Changes to a minibinder against the exodeoxyribonuclease 7 small subunit

Target, the exodeoxyribonuclease 7 small subunit from Elusimicrobiota: MASKINFEKQLARLEEIVAQLEEEQTDLDASVKLFEEGVALSKELSQKLETVKFKVEELKKKGSELLTEPFDTELAEDPNGK

Starting binder, 64 residues: MSEEEREARERKRRARRLARRAERIGKKYRRKAEESGGSEKLKALIDEFTSMLLKVPSEILASQ

Predicted starting complex, target first:
């Protein structure tokens, strides 16, 4: 719940950065800081999305790990499906 | 349509629009940097910005 609100705030900041870059008045020197902030925010968003993905997968594995970790290491996966 | 479905559609729409705007911004500023003799570091920063903003919306769409 709280992480969705933080995601919305970060997305809104990215939209604002883009809006400032769209203005004709922004020169190249001023744009450097905006570009740097945009990259940093994008990296933070990507890391948060990956962390959420890992936590969901880890919760599923922890449940299985208490019971049958050896059975789900290789048997359930065939990533080479052609 | 449920409220969650409506919010998800809005988020996807925002992400798509952001990606299109970021791509236009990348082209615009890349051209400005080339015309002003901007440094290679500045050009690389612009390209990284464009690539990152395109990836963030794509990751949101893929996870939803």
């Amino acid at each position: 719940m709280a992480s969705k609100i933080n995601f919305e705030k970060q997305l809104a900041r990215l939209e604002e950065i883009v809006a400032q870059l769209e203005e004709e008045q922004t020169d190249l020197d001023a744009s450097v800081k905006l570009f740097e902030e945009g990259v940093a925010l994008s990296k933070e968003l990507s890391q948060k999305l990956e962390t959420v993905k890992f936590k969901v997968e880890e919760l599923k594995k922890k449940g299985s790990e208490l019971l049958t970790e050896p059975f789900d290491t290789e048997l359930a996966e065939d990533p080479n499906g052609k | 349509m449920s409220e969650e479905e409506r919010e998800a559609r809005e988020r996807k729409r925002r992400a798509r629009r952001l990606a299109r705007r970021a791509e236009r911004i990348g082209k615009k500023y890349r051209r400005k940097a080339e015309e002003s003799g901007g440094s290679e570091k500045l050009k690389a920063l612009i390209d990284e910005f464009t690539s990152m903003l395109l990836k963030v919306p794509s990751e949101i769409l893929a996870s939803q």

The site was a mostly helical surface where target Leu14, Val18, Leu21, Phe35, Val39 and Leu49 formed a hydrophobic strip bordered by charged residues. The binder's first helix brought arginines to target Glu8, Glu15 and Glu22, while its second ran from target Leu28 to Leu49.

All structures were computed, and all outcomes came from comparing predicted interfaces rather than from measurement. Each mutant was compared with the parent sequence, the best design so far, and its changes were carried forward only if it did better.

1. With leucine in place of Tyr29 and histidine in place of Glu59, predicted affinity fell far below that of the parent sequence. Binder Tyr29 had hydrogen-bonded to the backbone of target Leu21 and nestled among target Leu21, Leu28, Ser31 and Phe35, while binder Glu59 had bonded to target Ser46. The mutant could not be placed reliably. Leucine's lack of both a ring and a side-chain hydrogen-bond donor offered a plausible, unisolated cause.

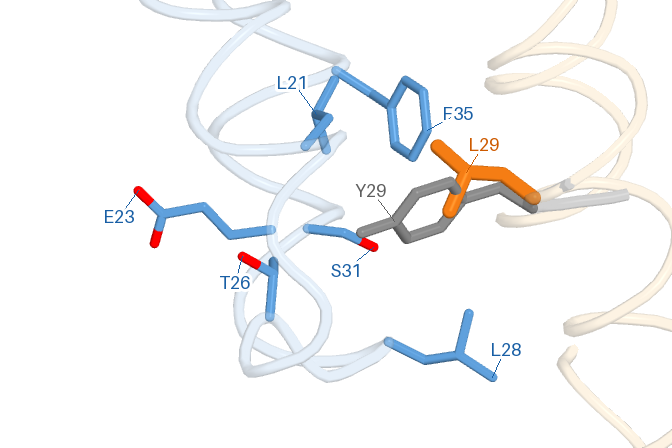
Leucine in place of Tyr29, overlaid on the parent pose near target Leu21, Leu28, Ser31 and Phe35, with the old side chain gray, the new one orange and target residues blue. Only one of the repeated predictions is pictured each time, with dashes for its possible hydrogen bonds; only those that persist from model to model count as bonds in the text.

2. With lysine in place of Arg11 and threonine in place of Lys32, the binder's modelled hold was essentially unchanged. The new lysine preserved the positive charge and the salt bridge to target Glu8. Threonine rested against target Leu28, which the old side chain had only grazed, while binder Ile25 lost target Phe35.

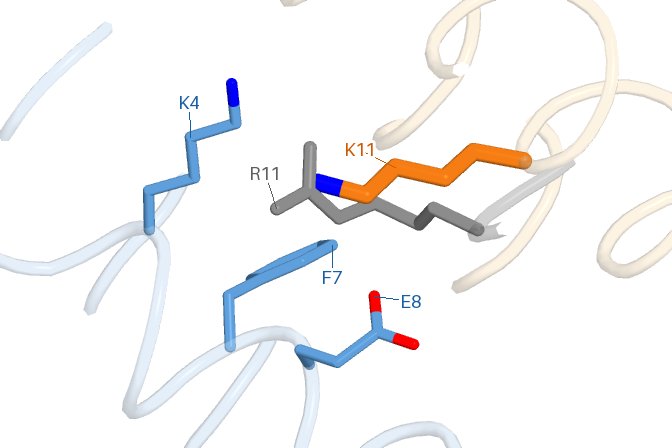
Lysine in place of Arg11, beside target Lys4, Phe7 and Glu8.

3. When valine was put in place of both Ile25 and Leu53, contact with the target was predicted to strengthen. Binder Val25 kept target Leu21 and Glu22 but gave up Val18 and Phe35. Binder Val53 settled against target Leu14, which leucine had merely brushed. Smaller side chains may have let the helices seat more comfortably. Both changes entered the parent sequence.

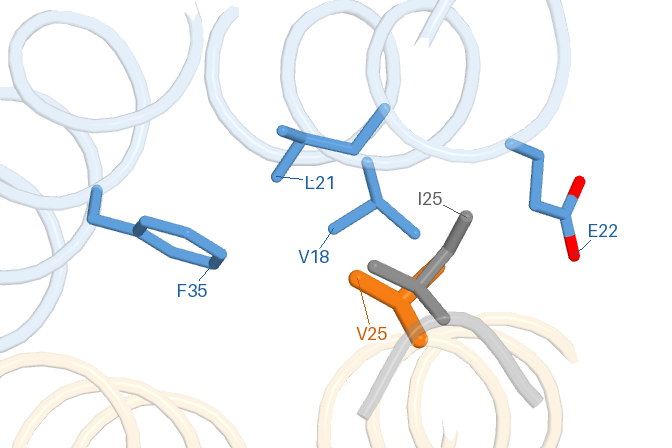
Valine in place of Ile25, among target Val18, Leu21, Glu22 and Phe35.

4. Once glutamate stood in place of Lys32, leucine in place of Val53 and aspartate in place of Glu59, the computed interaction weakened. Leucine still met target Leu14, and binder position 32 stayed peripheral. The shorter aspartate lost glutamate's hydrogen bond to target Ser46 and most of its contact with target Leu49, and binder Tyr29 lost target Leu28. These losses may have contributed.

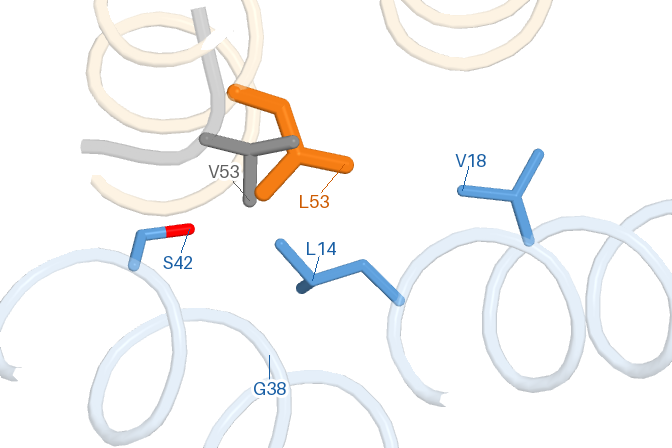
Leucine in place of Val53, near target Leu14, Val18, Gly38 and Ser42.

5. All told, the mutant with alanine in place of Phe49, leucine in place of Val53 and aspartate in place of Glu59 was expected to bind about as well as its parent. The phenylalanine had covered target Leu21, Phe35 and Gly38, whereas alanine reached only Phe35. Binder Leu53, however, now extended beyond target Leu14 to Val18, Phe35 and Gly38, and aspartate kept the bond to target Ser46. Leucine apparently filled some of the space left by the ring.

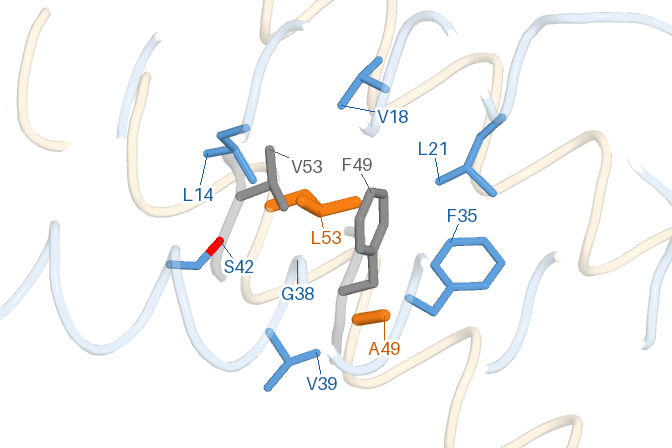
Alanine in place of Phe49 and leucine in place of Val53, with target Leu14, Val18, Leu21, Phe35 and Gly38.

6. Tryptophan in place of Tyr29 and glutamate in place of Met52 improved predicted affinity over the parent sequence. Tryptophan, also an aromatic donor, kept the backbone hydrogen bond to target Leu21 and exchanged target Leu28 for Thr26. Glutamate lay against target Lys43 as methionine had, perhaps adding charge attraction, though no salt bridge appeared. Both changes were kept, despite lost polar links to target Glu8 and Ser46.

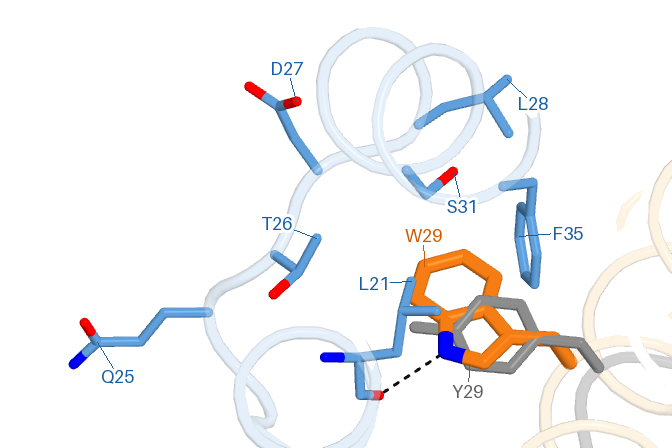
Tryptophan in place of Tyr29, among target Leu21, Thr26, Leu28, Ser31 and Phe35.

7. With valine in place of Leu45 and leucine in place of Phe49, the binder's modelled hold loosened greatly. Binder Leu45 had spanned target Val32, Phe35 and Glu36, and valine retained only Phe35. The new leucine gained target Val39 but lost target Leu21. Shrinking both side chains probably left the hydrophobic centre underfilled, without the larger neighbour present in mutant 5.

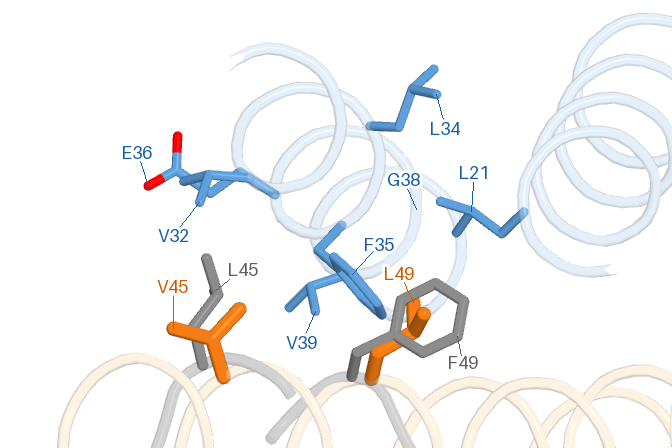
Valine in place of Leu45 and leucine in place of Phe49, facing target Leu21, Val32, Phe35 and Val39.

8. When tyrosine was put in place of Trp29 and threonine in place of Val53, predicted binding persisted much as before. Tyrosine kept the backbone bond to target Leu21 and traded target Thr26 back for Leu28. Threonine, shaped like valine, retained target Leu14 and added a hydrogen bond to target Ser42. Either ring seemed adequate, suggesting that tryptophan alone had not driven the gain in mutant 6.

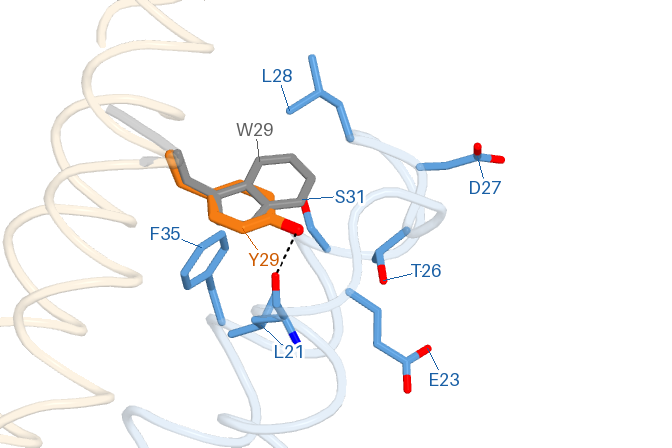
Tyrosine in place of Trp29, near target Leu21, Thr26, Leu28 and Phe35.

9. Once arginine stood in place of Lys55, leucine in place of Glu59 and methionine in place of Ser63, the computed interaction strengthened. Arginine formed a salt bridge with target Glu50, whereas lysine had only skimmed target Ser46. Leucine kept target Ser46 and Leu49 while removing a negative charge beside target Glu50. Methionine reached target Leu49 and Val52 from a previously unengaged position. Better charge matching and wider hydrophobic cover could each have helped, and all three changes were carried forward.

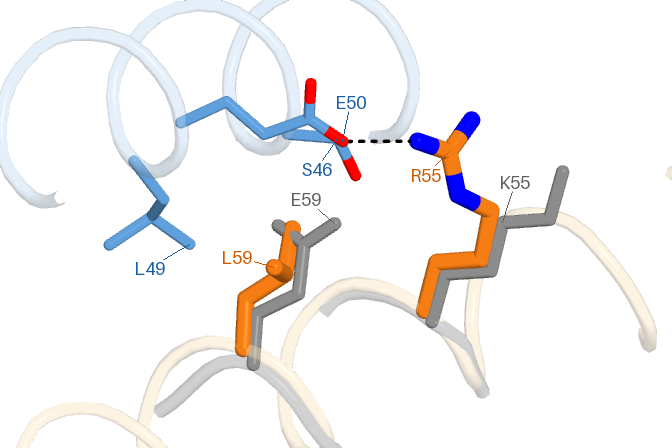
Arginine in place of Lys55 and leucine in place of Glu59, beside target Ser46, Leu49 and Glu50.

10. The mutant with valine in place of Ala33 and arginine in place of Glu48 was expected to bind much like its parent. Binder position 33 had no lasting target contact in either form. Arginine still leaned on target Val39 but lost glutamate's salt bridge to target Lys43, which therefore seemed dispensable.

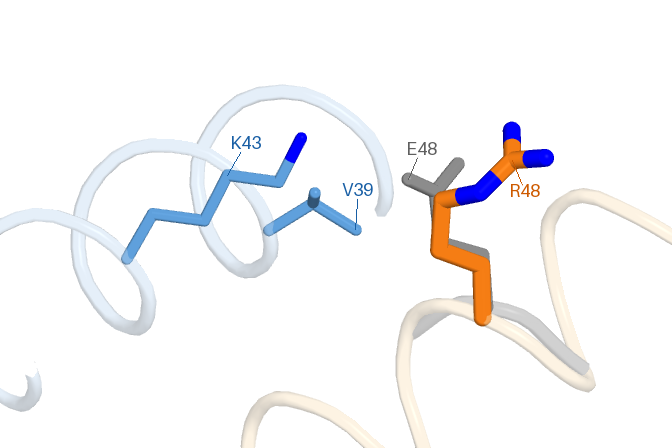
Arginine in place of Glu48, with target Val39 and Lys43.

11. Arginine in place of both Lys32 and Glu48 brought no real departure from the parent's predicted affinity. Binder Arg32, like the lysine, only grazed target Glu24. Binder Arg48 again kept target Val39 without the bridge to target Lys43. Salt bridges at an interface's edge often contribute little, because water competes for both charges.

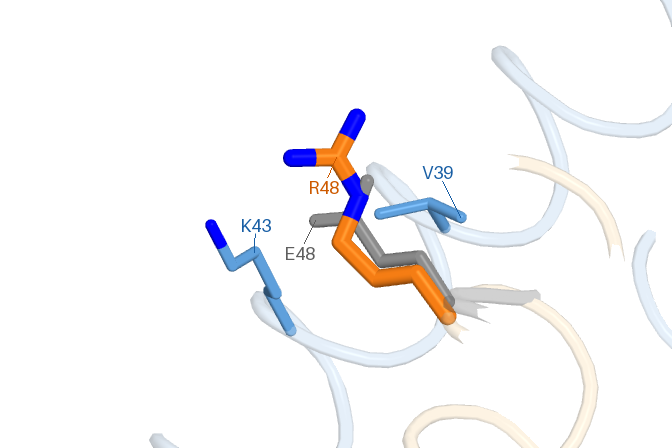
Arginine in place of Glu48 in this mutant, beside target Val39 and Lys43.

12. With lysine in place of Glu52 and methionine in place of Ile60, the modelled hold loosened sharply. Both kept their contacts, with lysine adding target Ser42 and methionine adding target Phe7. Elsewhere, binder Arg14 lost its bridge to target Glu8, and binder Leu45 lost target Val32 and Phe35. A positive charge against target Lys43 may have shifted the binder, although methionine's part was not separated.

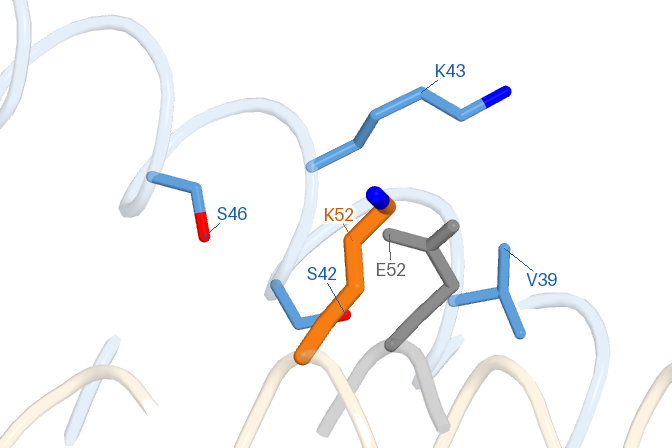
Lysine in place of Glu52, near target Val39, Ser42, Lys43 and Ser46.

13. When alanine was put in place of both Ser36 and Lys41, predicted binding stayed about level. The serine had only brushed target Leu28, and neither the lysine nor the alanines engaged the target. Binder Arg24 lost its salt bridge to target Glu22 at no evident cost.

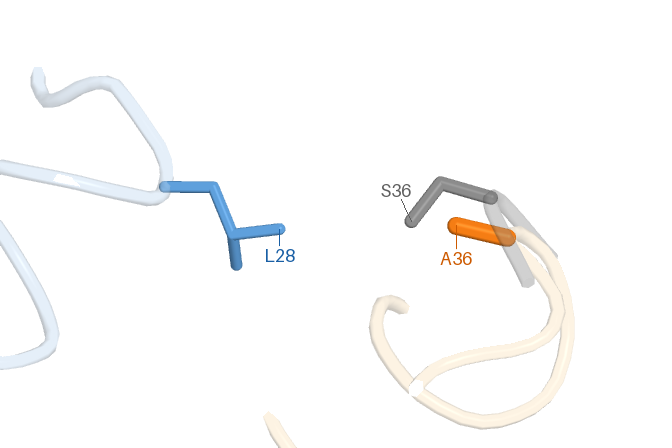
Alanine in place of Ser36, with target Leu28.

14. Once proline stood in place of Met1 and leucine in place of the binder's Lys43, the computed interaction remained essentially unaltered. Neither position, one in a terminal loop and the other in the second helix, made sustained target contact before or after.

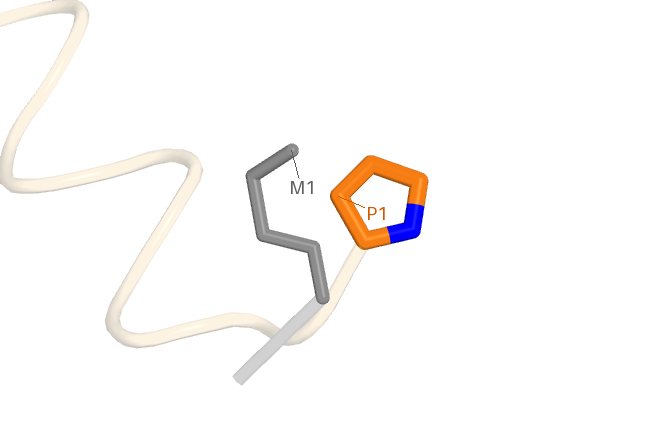
Proline in place of Met1, with no target residue near enough to draw.

15. Overall, the mutant with tyrosine in place of Arg24 and asparagine in place of Leu59 was expected to bind about as strongly as its parent. Tyrosine lay against target Glu22, replacing a salt bridge, and asparagine kept target Leu49 but lost Ser46 and Glu50. A new hydrogen bond from binder Lys28 to the backbone of target Leu21 may have offset these losses.

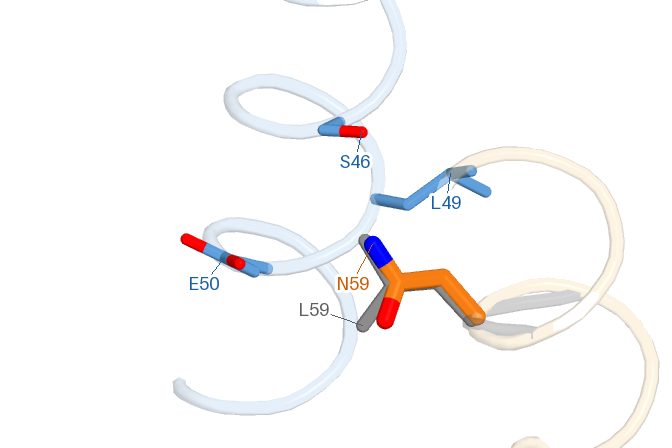
Asparagine in place of Leu59, beside target Ser46, Leu49 and Glu50.

16. Valine in place of Leu18 and glutamate in place of Arg24 produced a steep decline in predicted affinity. Valine kept target Glu15 but left Val18 for Leu11 and Leu14, and glutamate lost arginine's bridge to target Glu22. Binder Arg14 also lost target Glu8, and binder Leu45 lost target Val32 and Phe35. The shorter side chain, or an added acid near an acidic surface, may have displaced the binder.

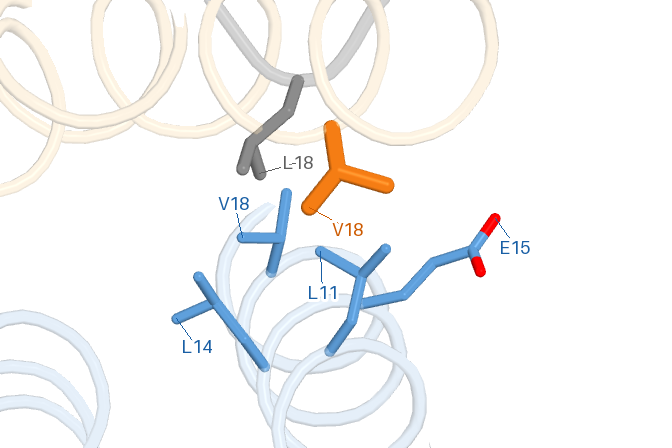
Valine in place of Leu18, among target Leu11, Leu14, Glu15 and Val18.

17. With asparagine in place of Glu34 and valine in place of Thr50, the modelled hold was much the same. Neither position engaged the target in either form. Binder Lys28 gained a backbone bond to target Leu21 and binder Phe49 reached target Val18, without apparent benefit.

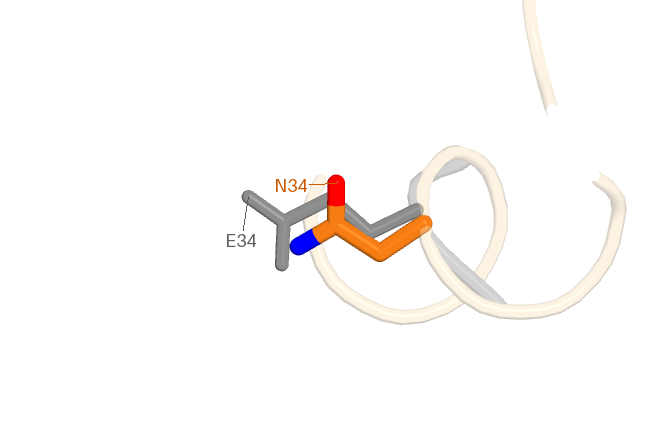
Asparagine in place of Glu34, with no target residue within drawing range.

18. When asparagine was put in place of Lys32 and isoleucine in place of Phe49, binding was predicted to weaken greatly. Asparagine lost only a glancing contact with target Glu24. Isoleucine met target Phe35 and Val39 but gave up Leu21 and Gly38. Binder Trp29 also lost its packing against target Leu21, and binder Leu45 lost target Val32 and Phe35. A branched side chain fitting poorly in the ring's space seemed the likelier cause.

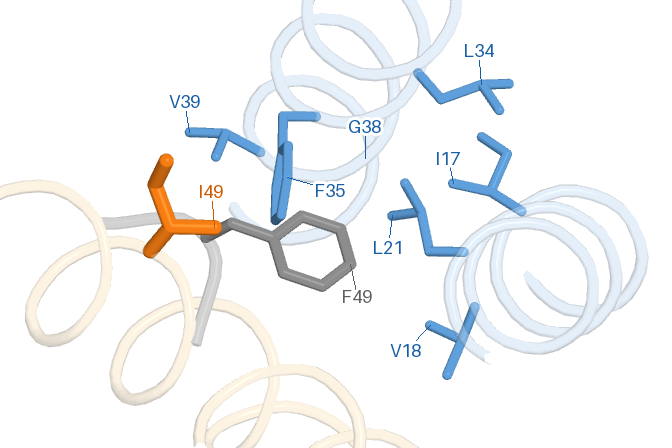
Isoleucine in place of Phe49, among target Leu21, Phe35, Gly38 and Val39.

19. Once histidine stood in place of Glu52 and valine in place of Leu59, the computed interaction weakened severely. Histidine kept target Lys43 and added Ser42, while valine kept target Leu49 and traded target Ser46 and Glu50 for target Leu45. The binder's own Leu45 lost target Val32 and Phe35. The resemblance to mutant 12 pointed toward binder position 52, without excluding an effect of the valine.

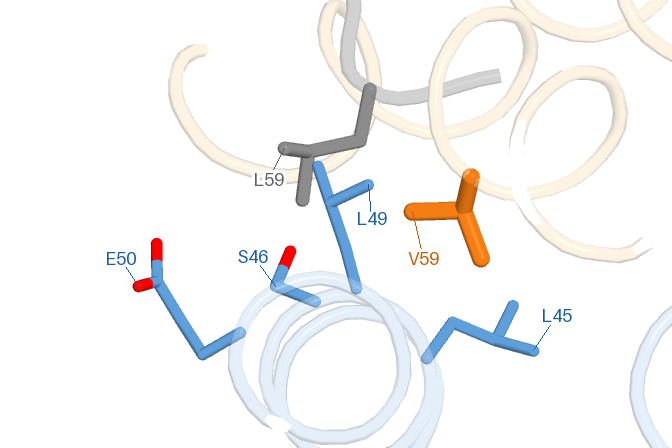
Valine in place of Leu59, near target Leu45, Ser46, Leu49 and Glu50.

The best design was mutant 9, carrying Val25, Trp29, Glu52, Val53, Arg55, Leu59 and Met63. Its interface was confidently modelled, and its predicted binding was far better than that of the starting binder.

Final sequence: MSEEEREARERKRRARRLARRAERVGKKWRRKAEESGGSEKLKALIDEFTSEVLRVPSLILAMQ

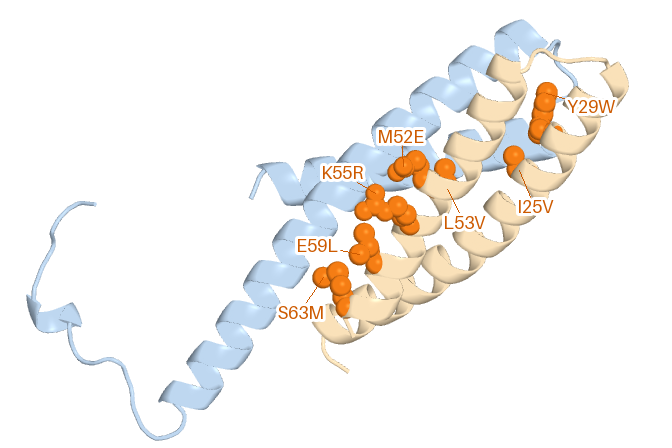
The final complex, with the target pale blue, the binder pale orange and side chains that differ from the start as orange spheres.

The predictions favored a well-filled hydrophobic centre over target Leu21 and Phe35, carried by binder Leu45, Phe49 and an aromatic hydrogen-bond donor, tyrosine or tryptophan, at position 29. Beside it, they favored compact valines at binder positions 25 and 53. Along the second helix, the preferred design set glutamate at 52 against target Lys43, arginine at 55 against target Glu50, and hydrophobic side chains at 59 and 63 over target Leu49, although asparagine at 59 was tolerated. On the first helix it retained Leu18 and arginines facing the target's glutamates. The salt bridges from binder positions 24 and 48 appeared individually expendable.

The predictions disfavored mutants with leucine at binder position 29, lysine or histidine at 52, or valine at 18 together with glutamate at 24. They also disfavored those lacking the Phe49 ring, except where alanine was accompanied by leucine at 53. Since every mutant combined changes, these preferences remained inferences, but the recurring feature to avoid was a pose that drew binder Leu45 away from target Val32 and Phe35 without compensating contacts in the hydrophobic centre.